Researcher: What surface does this antibody Fv cover on its target, a bacterial SiaC family regulatory phosphoprotein domain-containing protein?

Target: MRVFDTIQQTVSTPLVSYEPGGRVLAISGESYPENSFEFYAPIAQWVKAALADPEGLTLDINVSYMNSSSTKCMLDLLDLFEDAYGRGAAVSITWRYDRENPRSLDLAEEFKEEVTLPFAIVELEE

Starting Fv: VH: QVQLVQSGAEVKKPGASVKVSCKASGYTLTDYNLHWVRQAPGQGLEWMGYIDHHFDEIKYNEKFKGKATMTSDTSASTAYMELSSLRSDDTAVYYCARITTLFSALGYWGQGTTVTVSS VL: DIVMTQSPSTLSASVGDRVTITCKASQSVYDNLAWYQQKPGKAPKLLISDASRRQSGVPSRFSGSGSGTEFTLTISSLQPDDFATYFCQQDYETPFTFGQGTKLEIK

The predicted pose of the binder on its target:
Amino acid sequence: MRVFDTIQQTVSTPLVSYEPGGRVLAISGESYPENSFEFYAPIAQWVKAALADPEGLTLDINVSYMNSSSTKCMLDLLDLFEDAYGRGAAVSITWRYDRENPRSLDLAEEFKEEVTLPFAIVELEE
Amino acid sequence: QVQLVQSGAEVKKPGASVKVSCKASGYTLTDYNLHWVRQAPGQGLEWMGYIDHHFDEIKYNEKFKGKATMTSDTSASTAYMELSSLRSDDTAVYYCARITTLFSALGYWGQGTTVTVSS
Amino acid sequence: DIVMTQSPSTLSASVGDRVTITCKASQSVYDNLAWYQQKPGKAPKLLISDASRRQSGVPSRFSGSGSGTEFTLTISSLQPDDFATYFCQQDYETPFTFGQGTKLEIK
Repeated sequence: MRVFDTIQQTVSTPLVSYEPGGRVLAISGESYPENSFEFYAPIAQWVKAALADPEGLTLDINVSYMNSSSTKCMLDLLDLFEDAYGRGAAVSITWRYDRENPRSLDLAEEFKEEVTLPFAIVELEE
Repeated sequence: QVQLVQSGAEVKKPGASVKVSCKASGYTLTDYNLHWVRQAPGQGLEWMGYIDHHFDEIKYNEKFKGKATMTSDTSASTAYMELSSLRSDDTAVYYCARITTLFSALGYWGQGTTVTVSS
Repeated sequence: DIVMTQSPSTLSASVGDRVTITCKASQSVYDNLAWYQQKPGKAPKLLISDASRRQSGVPSRFSGSGSGTEFTLTISSLQPDDFATYFCQQDYETPFTFGQGTKLEIK
């Protein structure tokens, strides 16, 4: 099991953390870094290595805002999951949204159309 | 469904001003950047600028600074573009357009507003 | 400003033909390139975003390719409905400039 160093949330970048017990990579917060490639590259690199394991990985997303460069990076990340799904790895995505944030739901629906792997869109409780 | 409905055609004299409206429905106006694009008769498309409602930021094509003023009334779900000191070469169709959900390309367009400036 | 240059300016072709329209940027825009179709009296319609990403509802005969400074829009089997003017636009840096357009005429 590969170690993932938690990336702490900032005002412009999400919290990124890995729970090894459930094999869950969680991304939460807002994403509009000055350089989205620089921010997401180490995450994508880690994900690519982790997805070589057929036991797979779950991606758990709770983002409230993404700029266009972040959505490009997220799509590249989802492509890694889709490729692993095509190889038979156990992958899934859960996208969580606040009912008062219709943009987050819009993002989820658009991203879901880009993949065939299990992708659940879940309304946040509370 | 996302719709952008613009105000009707305008005929103006040189020196006057005009304010074109763009009413958004099917989404929350402040969730997405809204762009303005013009097309002079028989000509190509020309990007005028955008308003970023999330950061309350407006970017103008330098060519239109001082000519165009972009504003929004979020309670009316309506964006505006005002053109001042109209000249005959301001005659064009003016479009509002919203970015796609994921990217910066212009996925949703208003029907266009023809502004004719003639003496 | 980034200058976008399309070629050809006018293209005549027959139904069933494969046609290619080229767009060149004066500097790298990476993959930040969109293609639009415009019919007379109508607003532009987005066909392709990010150089190659076909939009929902756009027929599969339309495809985009390229990166950096050179991009192509290809229609693999031309249909009568494809008579229109086509524009590229870079969305890498402001002002987000368009190409001058390519008028596609169906013989």

Modeller: A mostly helical patch, including target S68, T71, K72, L75 and several residues from R103 to E114, plus target loop residues Y32 and Y65. Numbering is sequential along each chain, and binder residues are marked heavy or light. All structures and binding outcomes here are computed, not measured.

Researcher: The first candidate pairs heavy A105S with light D31T. Does it bind better or worse than the start?

Modeller: Heavy A105 has no lasting contact, while light D31 forms a salt bridge with target K72. Predicted binding improves, making this the parent for subsequent edits. Light T31 hydrogen-bonds to K72, and heavy S105 stays out of steady contact. The contacts don't explain the gain, and neither edit can take sole credit.

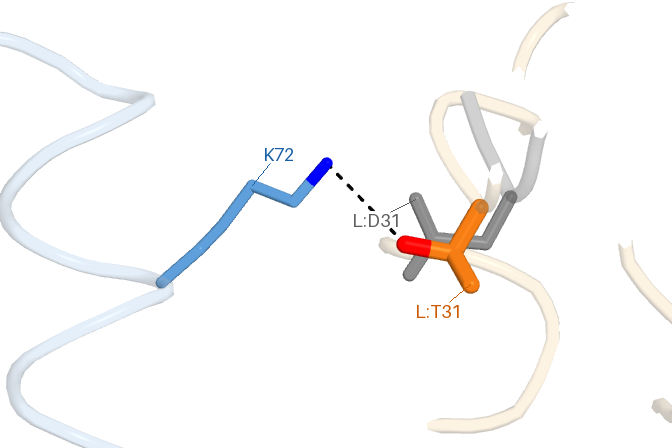
Light D31T beside target K72, with the old side chain gray, the new orange and target residues blue. Here and below, any dashes link polar atoms that lie close in one sampled model; a bond that most other predictions lack is treated as absent in the text.

Researcher: Which binds more tightly, light N32S or the parent?

Modeller: The asparagine hydrogen-bonds to target K72. The predictions look equivalent, so the parent stays. Serine, also small and polar, keeps that bond, which probably suffices.

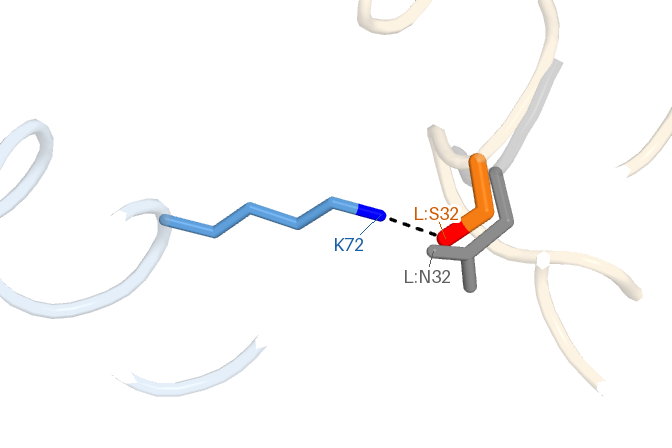
Light N32S beside target K72.

Researcher: What does heavy H53Y do to affinity?

Modeller: This CDR-H2 histidine has no persistent target contact. The edit raises predicted affinity and is carried forward. Tyrosine has none either, so the contacts offer no explanation.

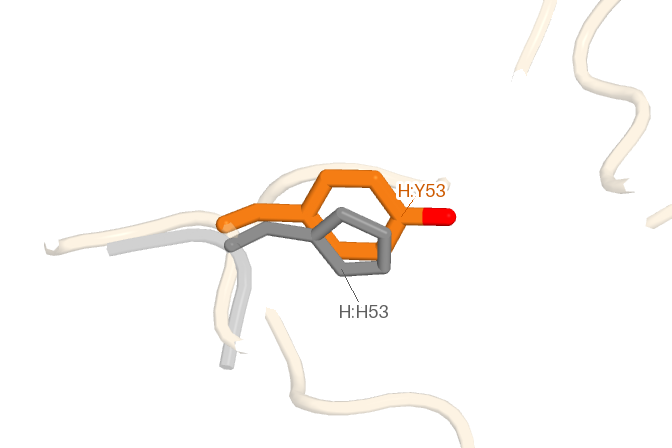
Heavy H53Y, with no target residue near enough to draw.

Researcher: Does heavy T101F hold on as well as before?

Modeller: This CDR-H3 threonine rests against target D106, L107 and E110. The modelled hold is far weaker, so threonine stays. No reliable bound arrangement emerges; the ring may be too bulky against that helix.

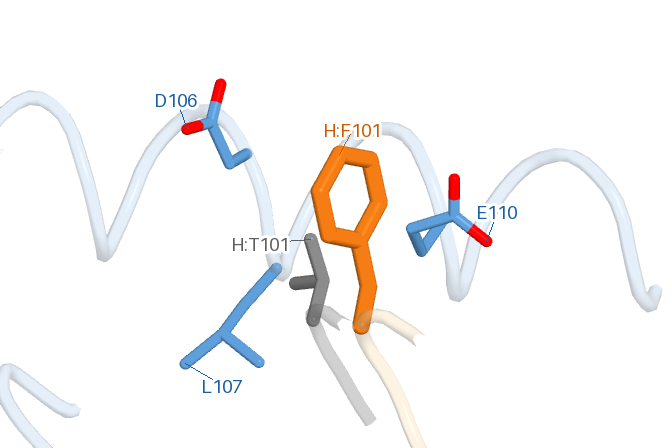
Heavy T101F with target D106, L107 and E110.

Researcher: I'm considering ordering heavy L102S with light R53L. Better or worse?

Modeller: Heavy L102 nestles against target T71, E110 and F111, its backbone hydrogen-bonding to T71. Light R53 touches target L75 and forms a salt bridge with E114. Predicted binding is far worse, with no dependable placement. Losing nonpolar packing, the charge pair or both could be responsible.

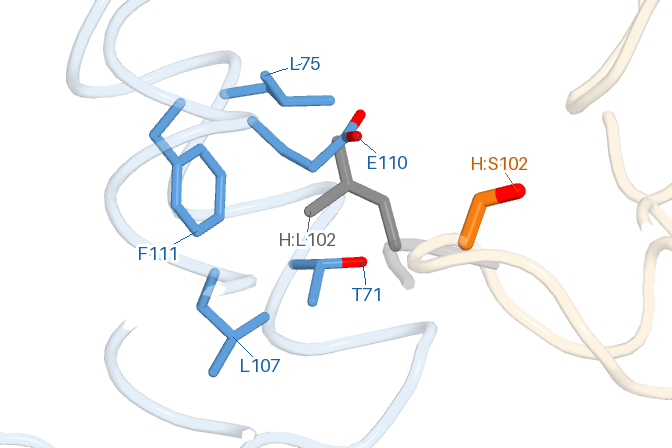
Heavy L102S laid onto the parent's pose, with target T71, L75, L107, E110 and F111.

Researcher: How does heavy F103L compare with the parent?

Modeller: The phenylalanine lies against target K72 and L75. The parent is predicted to bind far more tightly. Leucine reaches both residues, and light T31 regains an intermittent hydrogen bond to K72, but heavy L102 loses its packing against target T71. The broad ring may help seat the neighbouring part of CDR-H3.

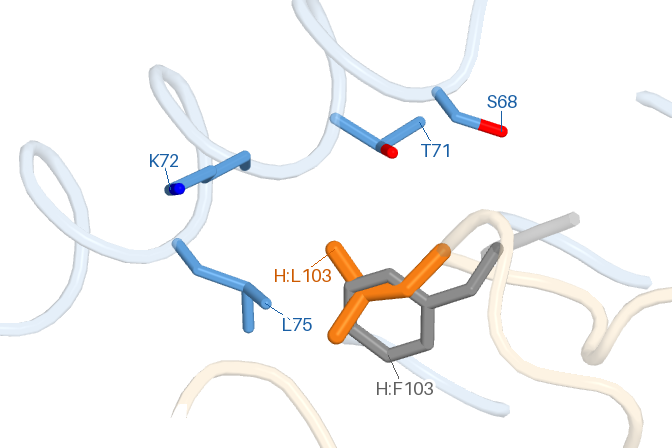
Heavy F103L with target S68, T71, K72 and L75.

Researcher: What does heavy F103L together with light N32D do to affinity?

Modeller: In the parent, the ring meets target K72 and L75, and the asparagine hydrogen-bonds to K72. The pair lowers predicted affinity and is dropped. Heavy L103 touches only K72, and heavy L102 again loses packing against target T71. Light D32 forms a salt bridge with K72, perhaps explaining why the loss is smaller than with heavy F103L alone.

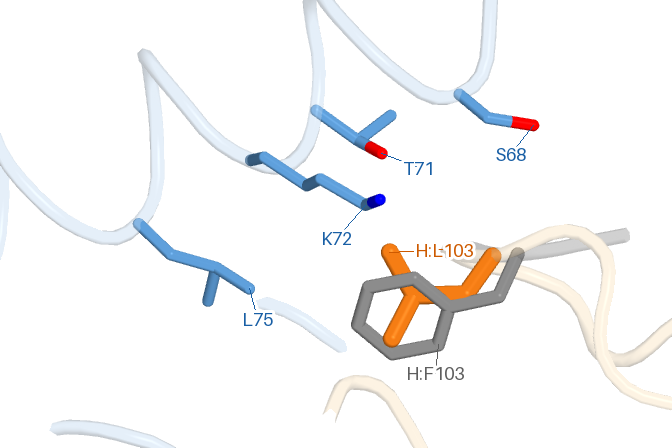
Heavy F103L in the paired candidate, with target S68, T71, K72 and L75.

Researcher: Does heavy L102Y with light R53F keep its grip?

Modeller: The leucine contacts target T71, E110 and F111; the arginine, target L75 and E114. The predicted grip is much weaker, and the bound position is uncertain. Tyrosine may crowd the site, and phenylalanine cannot form a salt bridge, but their effects aren't separable.

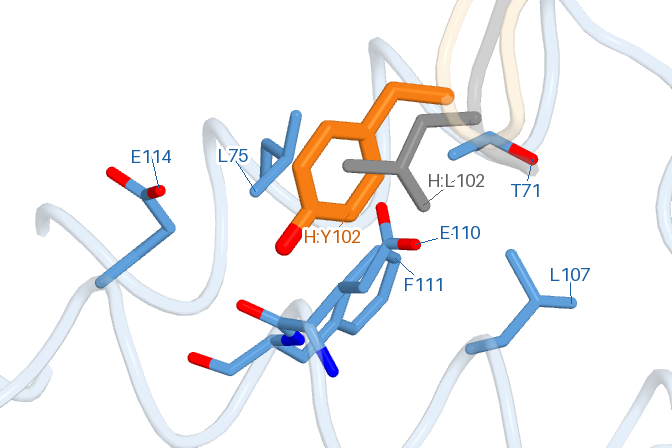
Heavy L102Y with target T71, L75, L107, E110, F111 and E114.

Researcher: Is heavy F55L with heavy L102S better or worse?

Modeller: Heavy F55 leans on target Y32 and Y65, and heavy L102 on target T71, E110 and F111. Computed binding drops sharply. Heavy L55 retains only target Y32, while heavy S102 trades leucine's contacts for a hydrogen bond to E110. Heavy H54, T101 and S104 gain hydrogen bonds too, but these apparently cannot replace the lost packing. Either edit could be responsible.

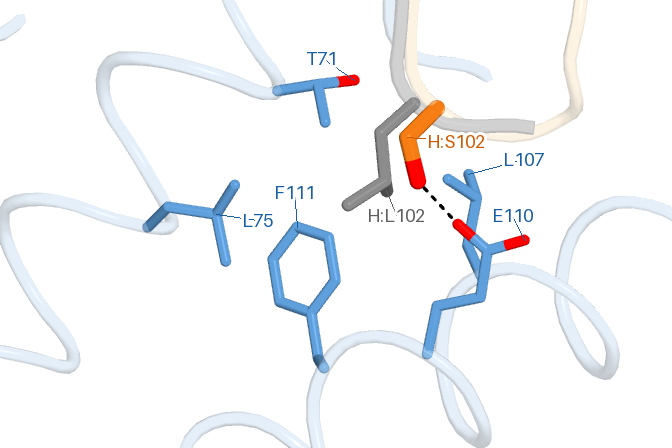
Heavy L102S with target T71, L75, L107, E110 and F111.

Researcher: Which is tighter, heavy T101S or the parent?

Modeller: Threonine touches target D106, L107 and E110. The predictions favor the parent by a wide margin. Serine reaches only E110, suggesting that threonine's methyl group fills useful space.

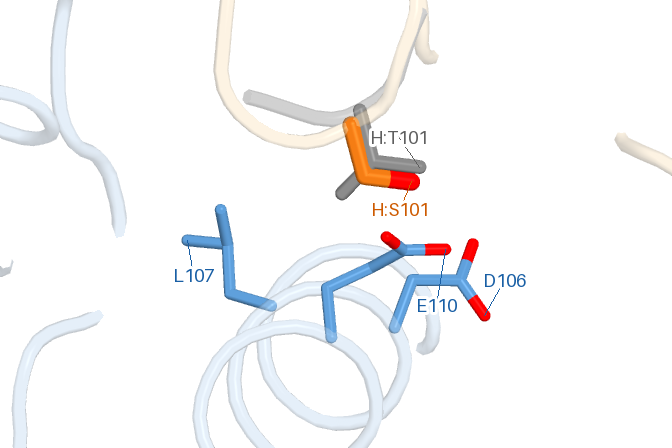
Heavy T101S with target D106, L107 and E110.

Researcher: Tell me what light D50W does to affinity.

Modeller: This CDR-L2 aspartate sits against target K72 in a salt bridge. The edit lowers predicted affinity. Tryptophan touches target S69 and K72, but the bridge disappears, as does light N32's hydrogen bond. The lysine probably prefers a polar, negatively charged setting.

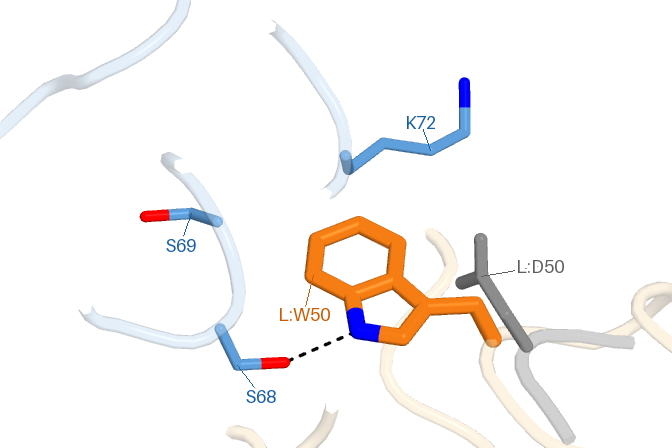
Light D50W with target S68, S69 and K72.

Researcher: Does heavy H54Y hold on as well?

Modeller: The histidine rests against target Y65. The candidate is predicted to hold about as well, so the parent stays. Tyrosine keeps that contact and adds a hydrogen bond to target E30, which may only repay the cost of displacing water.

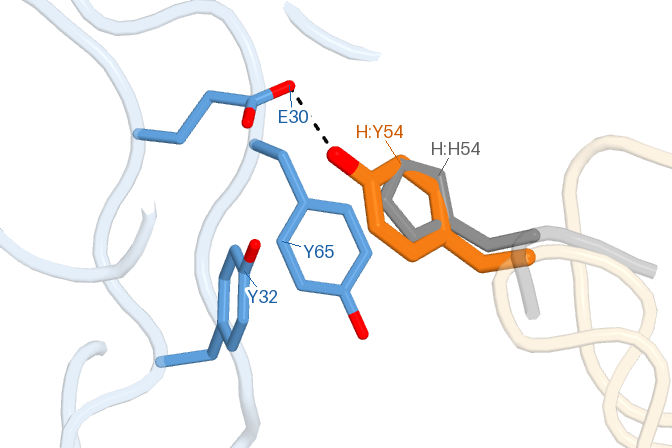
Heavy H54Y with target E30, Y32 and Y65.

Researcher: Suppose I order heavy H54Y with heavy T101P. Better or worse?

Modeller: Histidine meets target Y65, and threonine meets target D106, L107 and E110. Predicted binding is about the same, leaving the parent unchanged. Tyrosine again adds the bond to target E30, while proline keeps D106 and E110. Its compact ring seems an adequate substitute here.

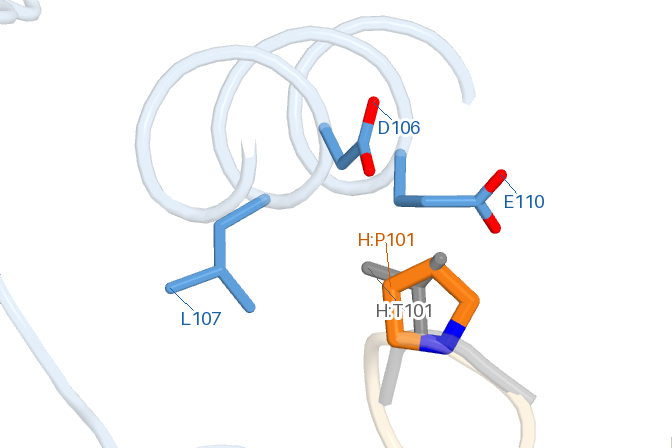
Heavy T101P with target D106, L107 and E110.

Researcher: Which binds more tightly, heavy H54Y with heavy T101V, or the parent?

Modeller: The old contacts are again target Y65 for histidine and D106, L107 and E110 for threonine. The candidate is predicted to be tighter, and both edits are kept. Tyrosine behaves as before, and valine preserves threonine's contacts. Since heavy H54Y alone changes little, valine probably supplies the gain, offering threonine's shape with more nonpolar surface against L107.

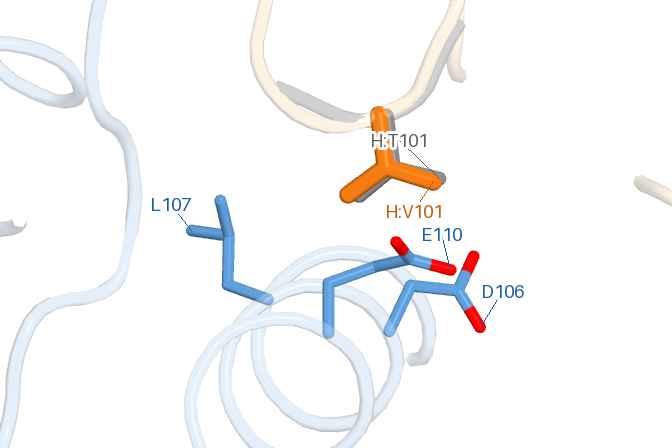
Heavy T101V with target D106, L107 and E110.

Researcher: What does heavy S104D do to affinity?

Modeller: This CDR-H3 serine hydrogen-bonds to target S68. The edit raises predicted affinity and joins the parent. Aspartate keeps the same partner, and its charged carboxylate may accept a stronger hydrogen bond.

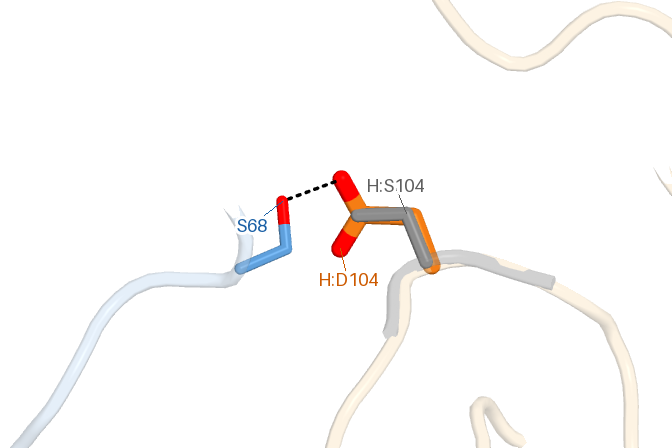
Heavy S104D beside target S68.

Researcher: Does heavy Y54D hold on as well as that parent?

Modeller: The tyrosine touches target Y65 and hydrogen-bonds to E30. The modelled hold weakens, so tyrosine stays. Aspartate keeps Y65, loses E30 and forms a salt bridge with target R103. Light R53 gains a bridge to target D79, while heavy Y32 stops packing against R103. Histidine manages without the E30 bond, so a negative charge near that glutamate, or lost aromatic packing, is the likelier cause.

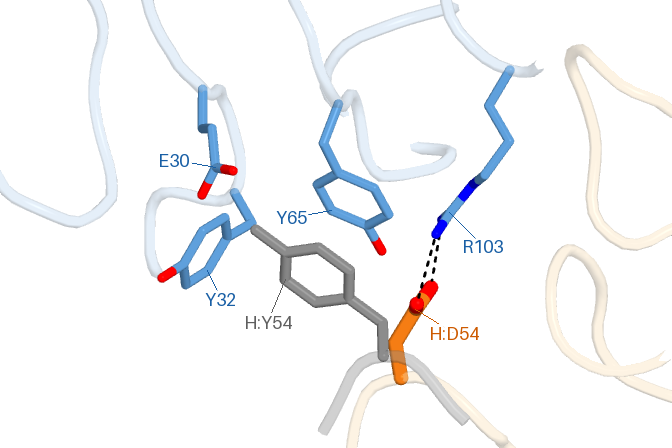
Heavy Y54D with target E30, Y32, Y65 and R103.

Researcher: Which candidate ranks best overall?

Modeller: The one carrying heavy H53Y, H54Y, T101V, S104D and A105S with light D31T. It is predicted to bind far better than the start, with a confidently modelled interface.

Its sequence: VH: QVQLVQSGAEVKKPGASVKVSCKASGYTLTDYNLHWVRQAPGQGLEWMGYIDYYFDEIKYNEKFKGKATMTSDTSASTAYMELSSLRSDDTAVYYCARITVLFDSLGYWGQGTTVTVSS VL: DIVMTQSPSTLSASVGDRVTITCKASQSVYTNLAWYQQKPGKAPKLLISDASRRQSGVPSRFSGSGSGTEFTLTISSLQPDDFATYFCQQDYETPFTFGQGTKLEIK

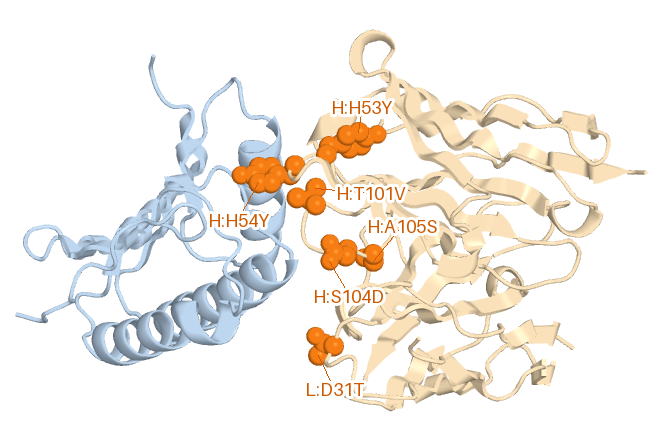
The whole final complex, target pale blue and binder pale orange, with side chains that differ from the start as orange spheres.

Researcher: What does this target want from a binder?

Modeller: The predictions favor a closely fitted CDR-H3 against the helices: compact, nonpolar valine at heavy 101, an aromatic ring at heavy 103 and aspartate at heavy 104 facing target S68. They also favor polar partners for target K72, especially light D50, a ring at heavy 54 against target Y65, and tyrosine at heavy 53, for unclear reasons. Heavy L102, heavy F55 and light R53 look worth keeping, though that evidence comes only from paired edits.

They argue against serine or a bulky ring at heavy 101, leucine at heavy 103, tryptophan at light 50 and aspartate at heavy 54. On this surface, extra hydrogen bonds or salt bridges appear a poor trade for close packing.